# Design review: a nanobody against a Streptomyces monooxygenase

Target, a monooxygenase from Streptomyces: MIVMVNTFTLRPDTTAEQFEALFDKVSDLALDHPGYIDHTFVRDQGDPTRYFNVARWENGEEYQNFMKMDAHTAFFPEVIAITEVRPALYEVELEFDESAA

Starting nanobody, numbered sequentially along the chain: EVQLVESGGGQVETGGSLRLSCQASGSTDDILVSAWFRQRPGKEREFVATILTNKPKTTYGSSVKGRFTISRDNAKSTVYLQMNSLKPEDTAVYYCYALYPVGQSWGQGTQVTVSS

Co-folded model of the target and the binder:
């Protein structure tokens, strides 16, 4: 299992509503993709121009297949025109399960 | 990692042309989209053009559409920006950009100066 953290910073003329609508369309492509587990899309409370998407994937190969998928790459021009995007891959070091408590 | 190096900047008269080049090295097969951005004096960095790696899909900022053309040569791992009908407002540092699955890269920038 891997964790992808994608940071988005809105460009000056981009509204939150514009980007959130775009992200919703893009994220729909992941929901049925092999290796997708889940994601959490959040907005920074201290800096409302900044968003994070924290996504879990079964492995890096399936994530890279998703990133290369034609339907997904078709959105990239619009995404980079309205936000600065910073992808980062993380390995899981520790995972805690609170449900047993 | 991907490293990007711009070249081709310089000074040109209004109405002139320049061609910028951005040569990529490293894990260049991972690049999904390449782009040009610019930063005009006293302004934030702004979008100029994009090109997808595996499709002839290009997109342009409204201020440059019809005057600038982005292209790529996959054999040379190089992206170009042909700038025609240049105006003083095009004076800026131009940056090459590449996005890949696990990161992004920026070039060092190349200065373009358009004189009256």
């Amino acid at each position: 299992m891997i964790v992808m953290v994608n940071t988005f910073t809105l460009r000056p003329d981009t509204t939150a509503e514009q980007f959130e609508a775009l992200f919703d369309k893009v994220s729909d492509l992941a929901l049925d993709h092999p290796g997708y587990i889940d994601h959490t899309f959040v907005r920074d409370q201290g800096d409302p121009t900044r968003y994070f998407n924290v996504a879990r994937w079964e492995n890096g190969e399936e994530y890279q297949n998703f990133m290369k998928m034609d339907a997904h790459t078709a959105f990239f021009p619009e995404v980079i025109a309205i936000t600065e995007v910073r992808p980062a891959l993380y390995e899981v070091e520790l995972e805690f399960d609170e449900s047993a408590a | 990692e991907v490293q990007l190096v711009e070249s081709g900047g310089g000074q040109v008269e209004t109405g002139g042309s320049l061609r910028l080049s951005c040569q990529a090295s490293g894990s260049t097969d991972d690049i999904l989209v390449s782009a040009w951005f610019r930063q005009r004096p006293g302004k934030e960095r702004e979008f100029v053009a994009t090109i997808l790696t595996n499709k002839p899909k290009t997109t342009y900022g409204s201020s440059v559409k019809g005057r600038f053309t982005i292209s790529r040569d996959n054999a040379k791992s190089t992206v170009y920006l042909q700038m025609n009908s240049l105006k003083p407002e095009d004076t800026a540092v131009y940056y090459c950009y590449a996005l890949y699955p696990v990161g992004q890269s920026w070039g060092q920038g190349t200065q373009v100066t358009v004189s009256s």

Every structure and outcome here comes from computational prediction, and no affinity has been measured.

## CDR1 and CDR2 along the target's helices

Round 1 makes A35F+L52Y in the starting design. A35, in CDR1, grazes the target's I80, while L52, in CDR2, rests against the target's helical T73 and P77. Judged against the running best, the variant's predicted hold is far looser. The complex cannot be placed reliably, so no new contacts can be read. Either ring may be too large for its site, and both mutations are dropped.

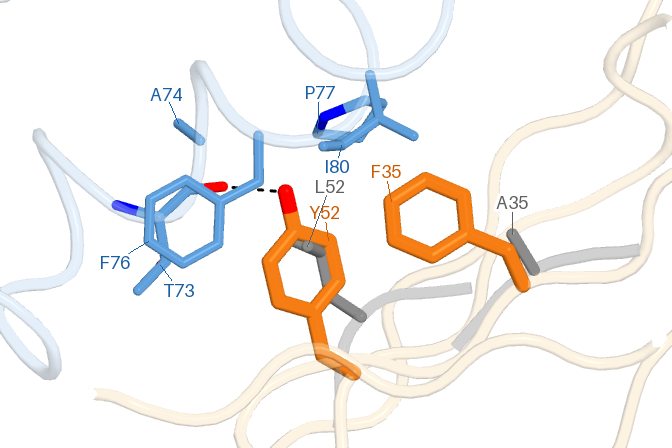
L52Y and A35F near target T73, A74, F76, P77 and I80, with old side chains gray, new ones orange and target residues blue. Here and below, any dashes link polar atoms that lie close in one sampled model; the text follows the consensus of the predictions, so the two can differ.

## CDR3 and the strand around target P87

Round 2 makes Y100L in CDR3, where the tyrosine only brushes the target's P87. With Y100L, the binder's predicted hold tightens. The leucine itself makes just light contact with target M67 and P87, but its neighbors gain: V102 reaches target M4 and A88, and G103 forms a backbone-to-backbone hydrogen bond with target P87. Removing the ring probably lets the loop settle against the strand. Y100L is carried forward.

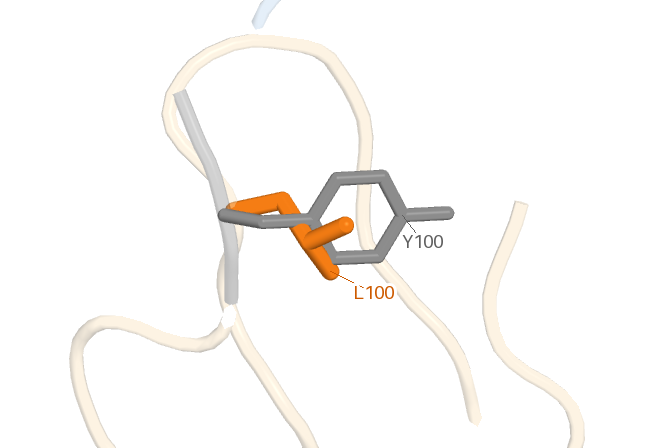
Y100L, with no target residue close enough to be drawn.

## The helical face from target D70 to I80

Round 3 makes K55Q+Y97G. K55, in CDR2, forms a salt bridge with the target's D70, and Y97, in CDR3, lies against target I80. The pair, when placed in the running best, shifts predicted binding unfavorably. Q55 hydrogen-bonds to target T73 and the D70 backbone, while G97 has no lasting contact. Losing the charge pair, the ring's cover over I80, or both could be responsible. Neither mutation is kept.

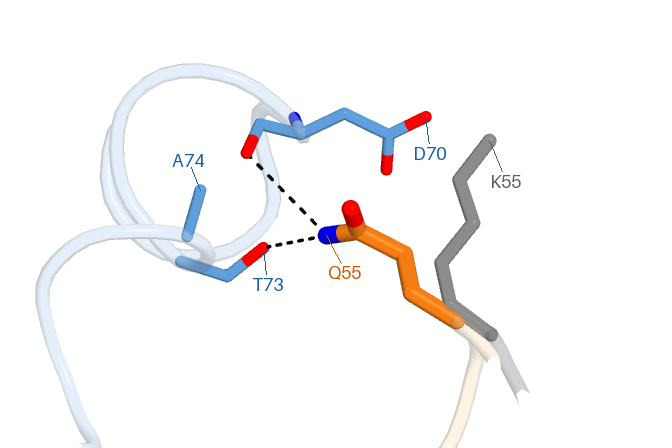
K55Q beside target D70, T73 and A74.

Round 4 makes V33A+K57Q+Q104E, one mutation in each CDR. V33 contacts the target's F76 and I80, K57 grazes target A74, and Q104 skims the target strand from E84 to R86. What the trio does is boost predicted binding. Q57 hydrogen-bonds to the target's A74 backbone and meets P77, and E104 forms a salt bridge with target R86. A33 nearly withdraws from target I80 and T50 leaves it, while the binder's F37, F47 and L99 close in. The smaller residue may allow a better fit, though the three effects are not separated here. All are carried forward.

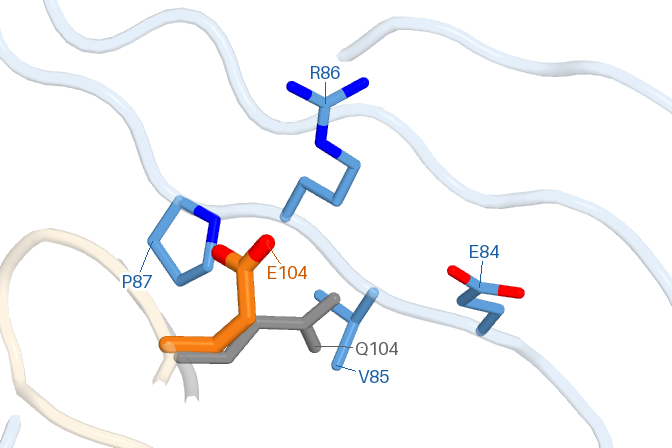
Q104E beside target E84, V85, R86 and P87.

Round 5 makes L52F, replacing the leucine that lies on the target's T73 and P77. The predicted verdict is a much impaired binder. F52 meets target A74 and P77, while the binder's Q57 loses its hold on those same residues. The ring appears to crowd out its neighbor, consistent with the poor result involving tyrosine here. L52 stays.

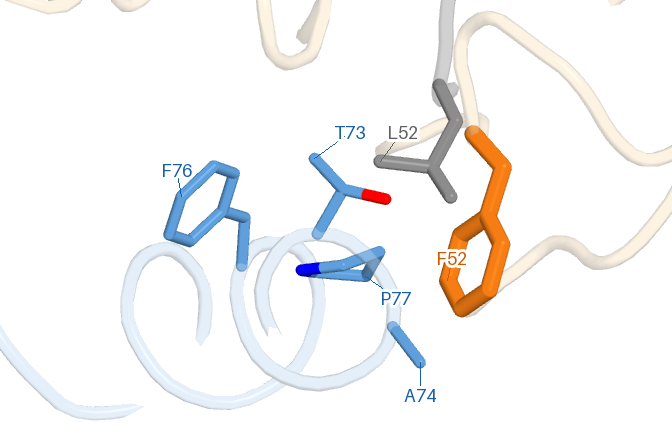
L52F among target T73, A74, F76 and P77.

Round 6 makes T50D+L100V+G103L. T50, in CDR2, touches the target's P77, L100 lightly meets target M67 and P87, and G103 supplies the backbone bond to P87. Following these mutations, the modelled complex is far less stable. D50 puts a charge against the nonpolar target P77 and I80, a likely cost because it must shed water without a partner. V100 and L103 only graze target P87, and both the backbone bond and the binder's E104 salt bridge disappear. Blame cannot be assigned, and the set is dropped.

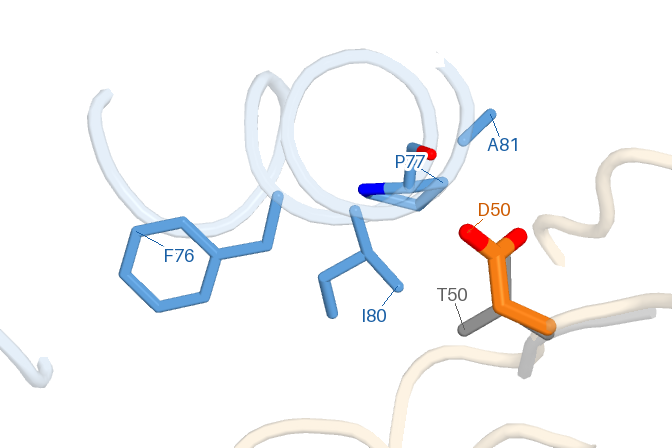
T50D near target F76, P77, I80 and A81.

Round 7 makes A33F, where the alanine scarcely reaches the target's I80. Judged against the running best, the variant's predicted hold is much looser. F33 contacts target F76 and I80, but the binder's L99 loses I80 and its Q57 loses P77. A large side chain here probably props the surfaces apart. A33 stays.

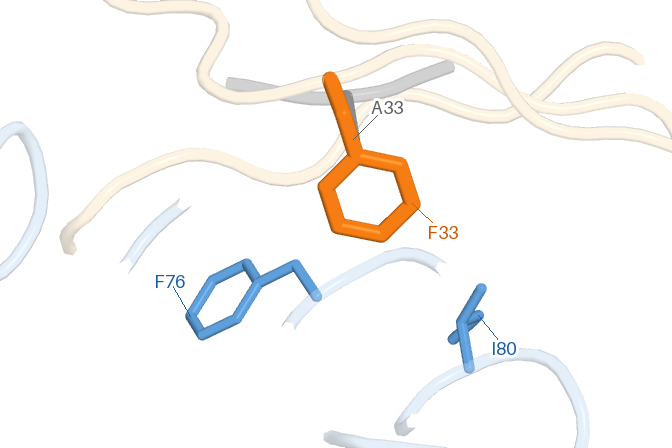
A33F against target F76 and I80.

## The charged site at target R86

Round 8 makes E104Q, reversing a mutation whose glutamate pairs with the target's R86. With E104Q, the predicted hold is essentially unchanged. Glutamine still lies against R86, without the salt bridge. That charge pair seems to add little, perhaps because water competes for it, and it is unlikely to explain round 4. The running best keeps E104.

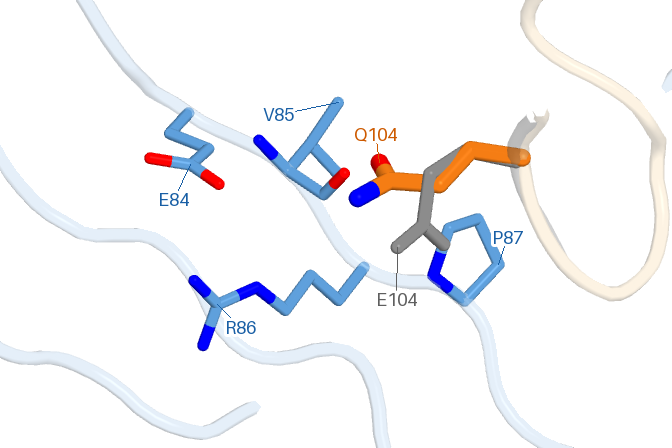
E104Q alongside target E84, V85, R86 and P87.

## The patch between target M67, F76 and P87

Round 9 makes L32R in CDR1, where leucine nestles against the target's M67, K68 and F76. The mutation, when placed in the running best, shifts predicted binding sharply for the worse. Arginine reaches the same residues, but the salt bridge from the binder's D30 to target K68 is lost. A positive charge probably suits neither the greasy M67 and F76 nor the nearby lysine. L32 stays.

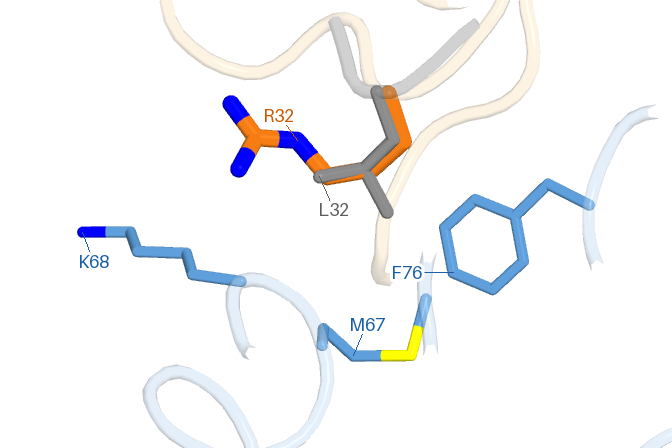
L32R beside target M67, K68 and F76.

Round 10 makes L99I+L100W in CDR3. L99 spans the target's F76, I80 and P87, while L100 grazes target M67 and P87. What the pair does is reduce predicted binding. I99 touches target V85 and P87 but gives up the helix, and W100 hardly reaches P87. The binder also loses its G103 backbone bond and its D30 and E104 salt bridges. Earlier branching at 99 or bulk at 100 may distort the loop, and neither is kept.

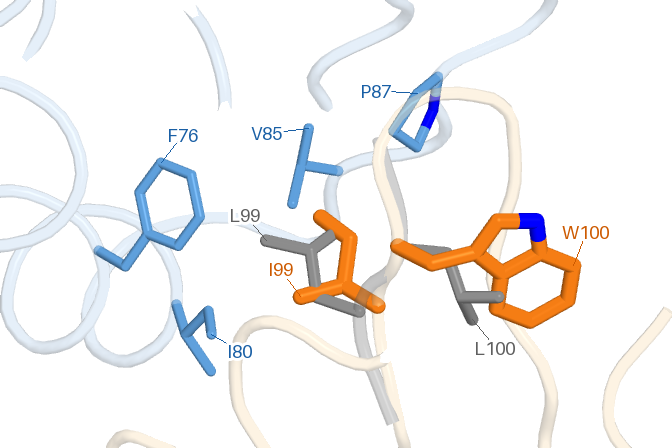
L99I and L100W near target F76, I80, V85 and P87.

Round 11 makes L32K+K55S+P101S. L32 sits on the target's M67, K68 and F76, and K55 pairs with target D70. P101, in CDR3, touches target Q64 and M67 and makes a backbone hydrogen bond to Y63. The predicted verdict is an impaired binder. S101 keeps that bond and adds one to target Q64, but K32 retains only F76, S55 has no steady partner, and the binder's D30 salt bridge breaks. The new polar contact apparently cannot offset these losses, and the set is dropped.

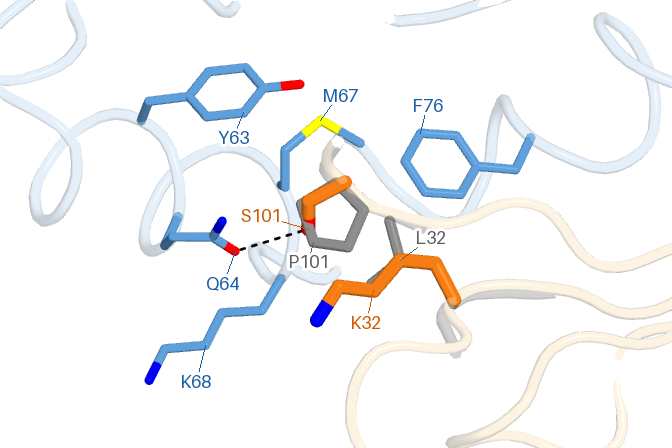
P101S and L32K near target Y63, Q64, M67, K68 and F76.

Round 12 makes L32F+L100D. L32 covers the target's M67, K68 and F76, and L100 brushes target M67 and P87. Following the pair, the modelled complex is much less stable. F32 loses target K68, and D100 only skims P87. The binder's D30, L99 and P101 lose target K68, F76 and M67 respectively, and its E104 approaches the like-charged target E84. Either the ring or the new charge could be unsettling the fit. Both are dropped.

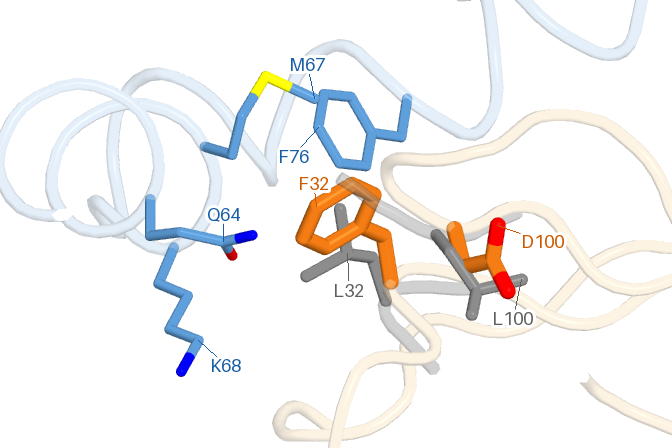
L32F and L100D near target Q64, M67, K68 and F76.

## CDR3 from target I80 to Y63

Round 13 makes Y97F+G103N. Y97 rests on the target's I80, and G103 makes the backbone bond with target P87. Judged against the running best, the variant's predicted hold is firmer. F97 keeps I80, N103 only grazes P87, and the binder's V102 gains target Y63. The backbone bonds from positions 101 and 103 are lost, as is the D30 salt bridge, so the contacts do not readily explain the gain. Removing a hydroxyl beside nonpolar I80 may help, but neither mutation is tested alone. Both are carried forward.

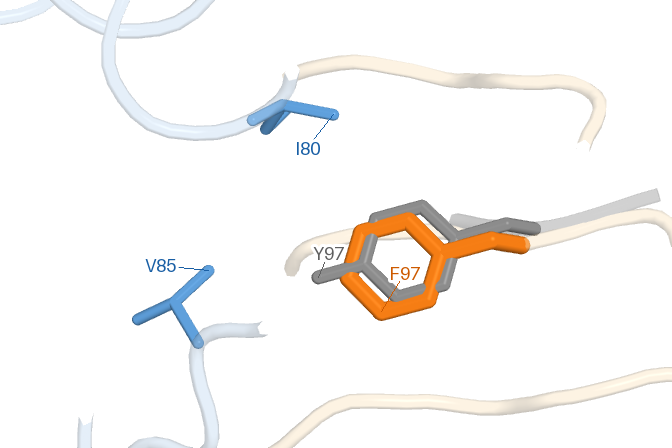
Y97F beside target I80 and V85.

Round 14 makes L32F+P101F. L32 contacts the target's M67, K68 and F76, and P101 contacts target Q64 and M67. With this pair, the predicted hold loosens greatly. F32 again gives up target K68. F101 meets target M67 and K68 and restores the backbone bond to Y63, but the binder's V102 loses Y63. Two rings around M67 may be too crowded, and losing proline may relax the loop. Neither is kept.

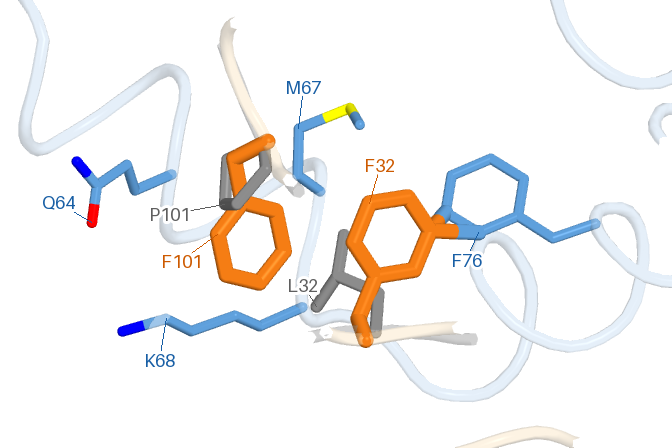
P101F and L32F around target Q64, M67, K68 and F76.

Round 15 makes T50S+L100Y. T50 touches the target's P77, and L100 lightly meets target M67 and P87. The pair, when placed in the running best, shifts predicted binding unfavorably. S50 hydrogen-bonds to the target's P77 backbone and reaches I80, Y100 stays peripheral, and the binder's D30 salt bridge returns. These contacts do not explain the decline, although round 2 makes the restored tyrosine a suspect. Both mutations are dropped.

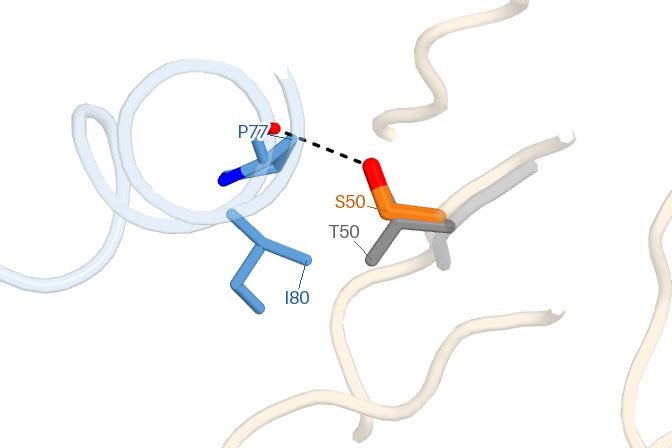
T50S beside target P77 and I80.

Round 16 makes L32Y+F97L+V102M. L32 lies against the target's M67, K68 and F76, F97 against target I80, and V102 against target M4, Y63 and L89. What the trio does is greatly reduce predicted binding. No dependable binding arrangement emerges. With three nonpolar contacts reshaped at once, the cause remains open, and none of the mutations is kept.

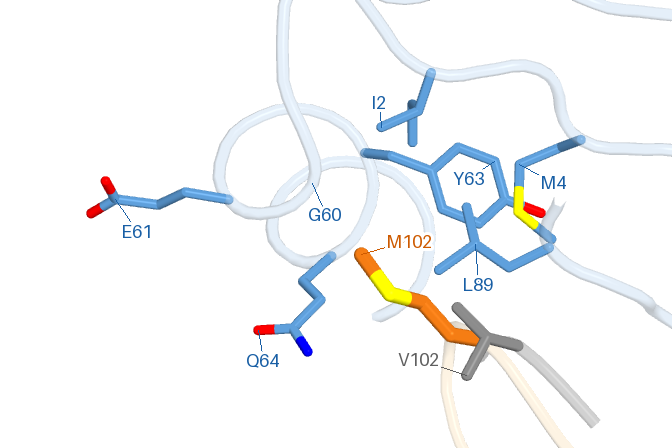
V102M near target residues including M4, Y63, Q64 and L89.

## The flanks at target K68, R86 and A74

Round 17 makes L32W+E104L. L32 occupies the target's M67, K68 and F76 patch, while E104 now lies along target R86 without a salt bridge. The predicted verdict is a severely impaired binder. L104 keeps R86, but W32 loses target K68, the binder's P101 loses target Q64 and M67, and its F47 loses target R11. The large indole plausibly pushes CDR3 away, though L104 may contribute. The pair is dropped.

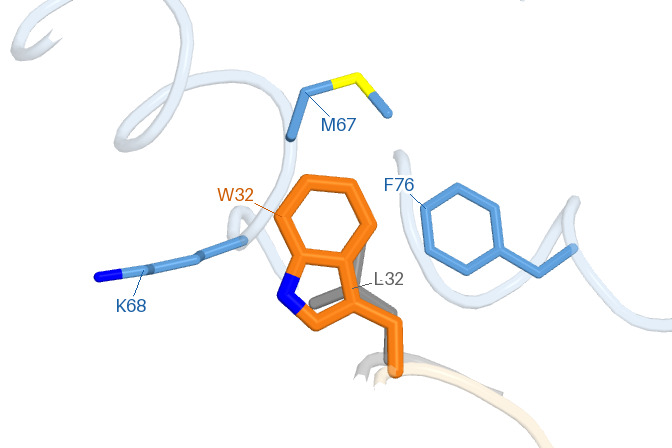
L32W against target M67, K68 and F76.

Round 18 makes A33L+E104K. A33 just reaches the target's I80, and E104 rests on target R86. Following these mutations, the modelled complex is far less stable. L33 contacts target F76, P77 and I80, while the binder's L99 loses I80 and its Q57 loses P77, as in round 7. K104 lies along target V85, R86 and P87, bringing like charges together. Crowding and repulsion are both plausible, and neither mutation is kept.

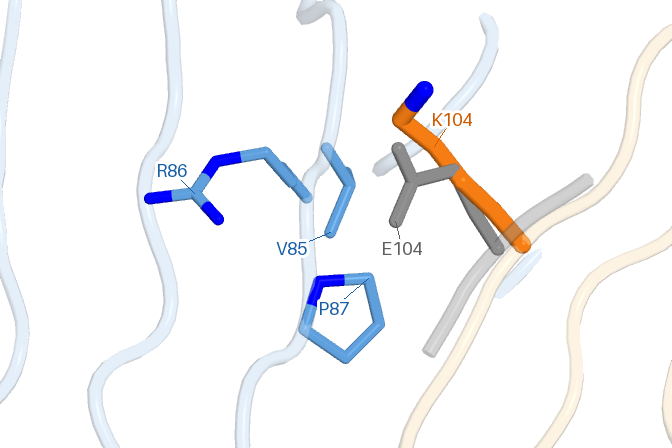
E104K along target V85, R86 and P87.

Round 19 makes Q57S, where glutamine hydrogen-bonds to the target's A74 backbone and touches P77. Judged against the running best, the variant's predicted hold is neither appreciably firmer nor looser. Serine merely brushes P77, which suggests that the glutamine's contacts are dispensable. The running best keeps Q57.

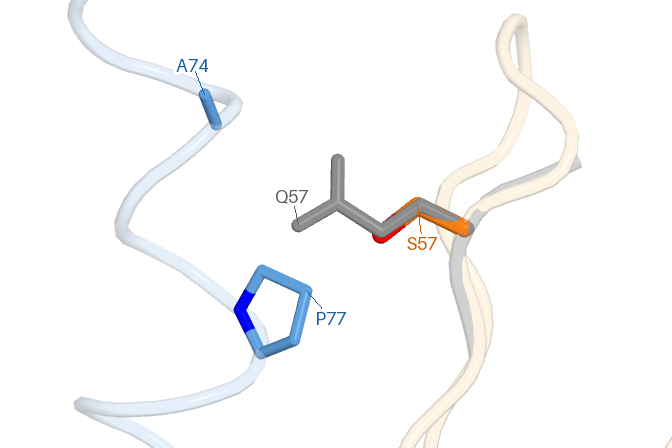
Q57S near target A74 and P77.

## What this target wants from a binder

The best design comes from round 13 and carries V33A+K57Q+Y97F+Y100L+G103N+Q104E. Its interface is modelled with confidence, and it is predicted to bind far better than the start.

Final sequence: EVQLVESGGGQVETGGSLRLSCQASGSTDDILASAWFRQRPGKEREFVATILTNKPQTTYGSSVKGRFTISRDNAKSTVYLQMNSLKPEDTAVYYCFALLPVNESWGQGTQVTVSS

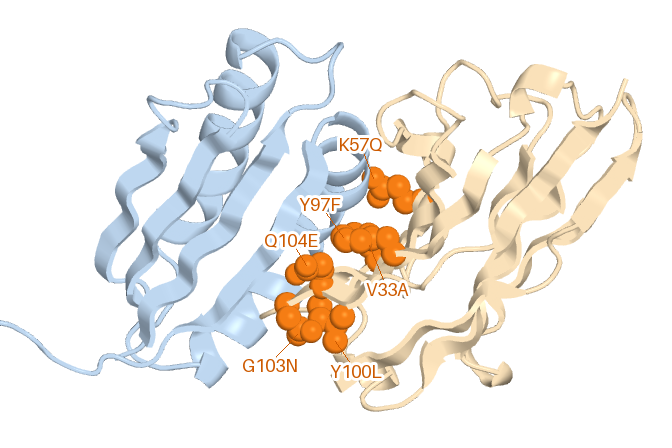
The whole final complex, with the target pale blue, the binder pale orange and side chains that differ from the start as orange spheres.

The predictions favor closely fitted nonpolar side chains across the target's helices and neighboring strands. Leucine suits binder position 32, against target M67, K68 and F76, and position 52, against target T73 and P77. Target I80 is covered by the binder's F37, F47, F97 and L99, with L99 also reaching target F76 and P87. Alanine at 33 appears to leave room for this arrangement. In CDR3, P101 and V102 cover target Q64, M67, M4, Y63 and L89, and leucine is favored over tyrosine at 100 despite little direct contact.

Among the binder's polar residues, T50 by target P77 and K55 paired with target D70 are reasonable to retain, though they are only ever changed alongside other mutations. N103 is likewise never isolated. The predictions accept glutamine or serine at 57, and glutamate or glutamine at 104.

They most clearly disfavor arginine at 32 and phenylalanine at 33 or 52, each tested alone. Combined mutations also argue against rings at 32, leucine at 33, aspartate at 50 or 100, and lysine at 104. Overall, the predictions favor side chains that let their neighbors seat well, and an added hydrogen bond or salt bridge is a poor guide to improvement.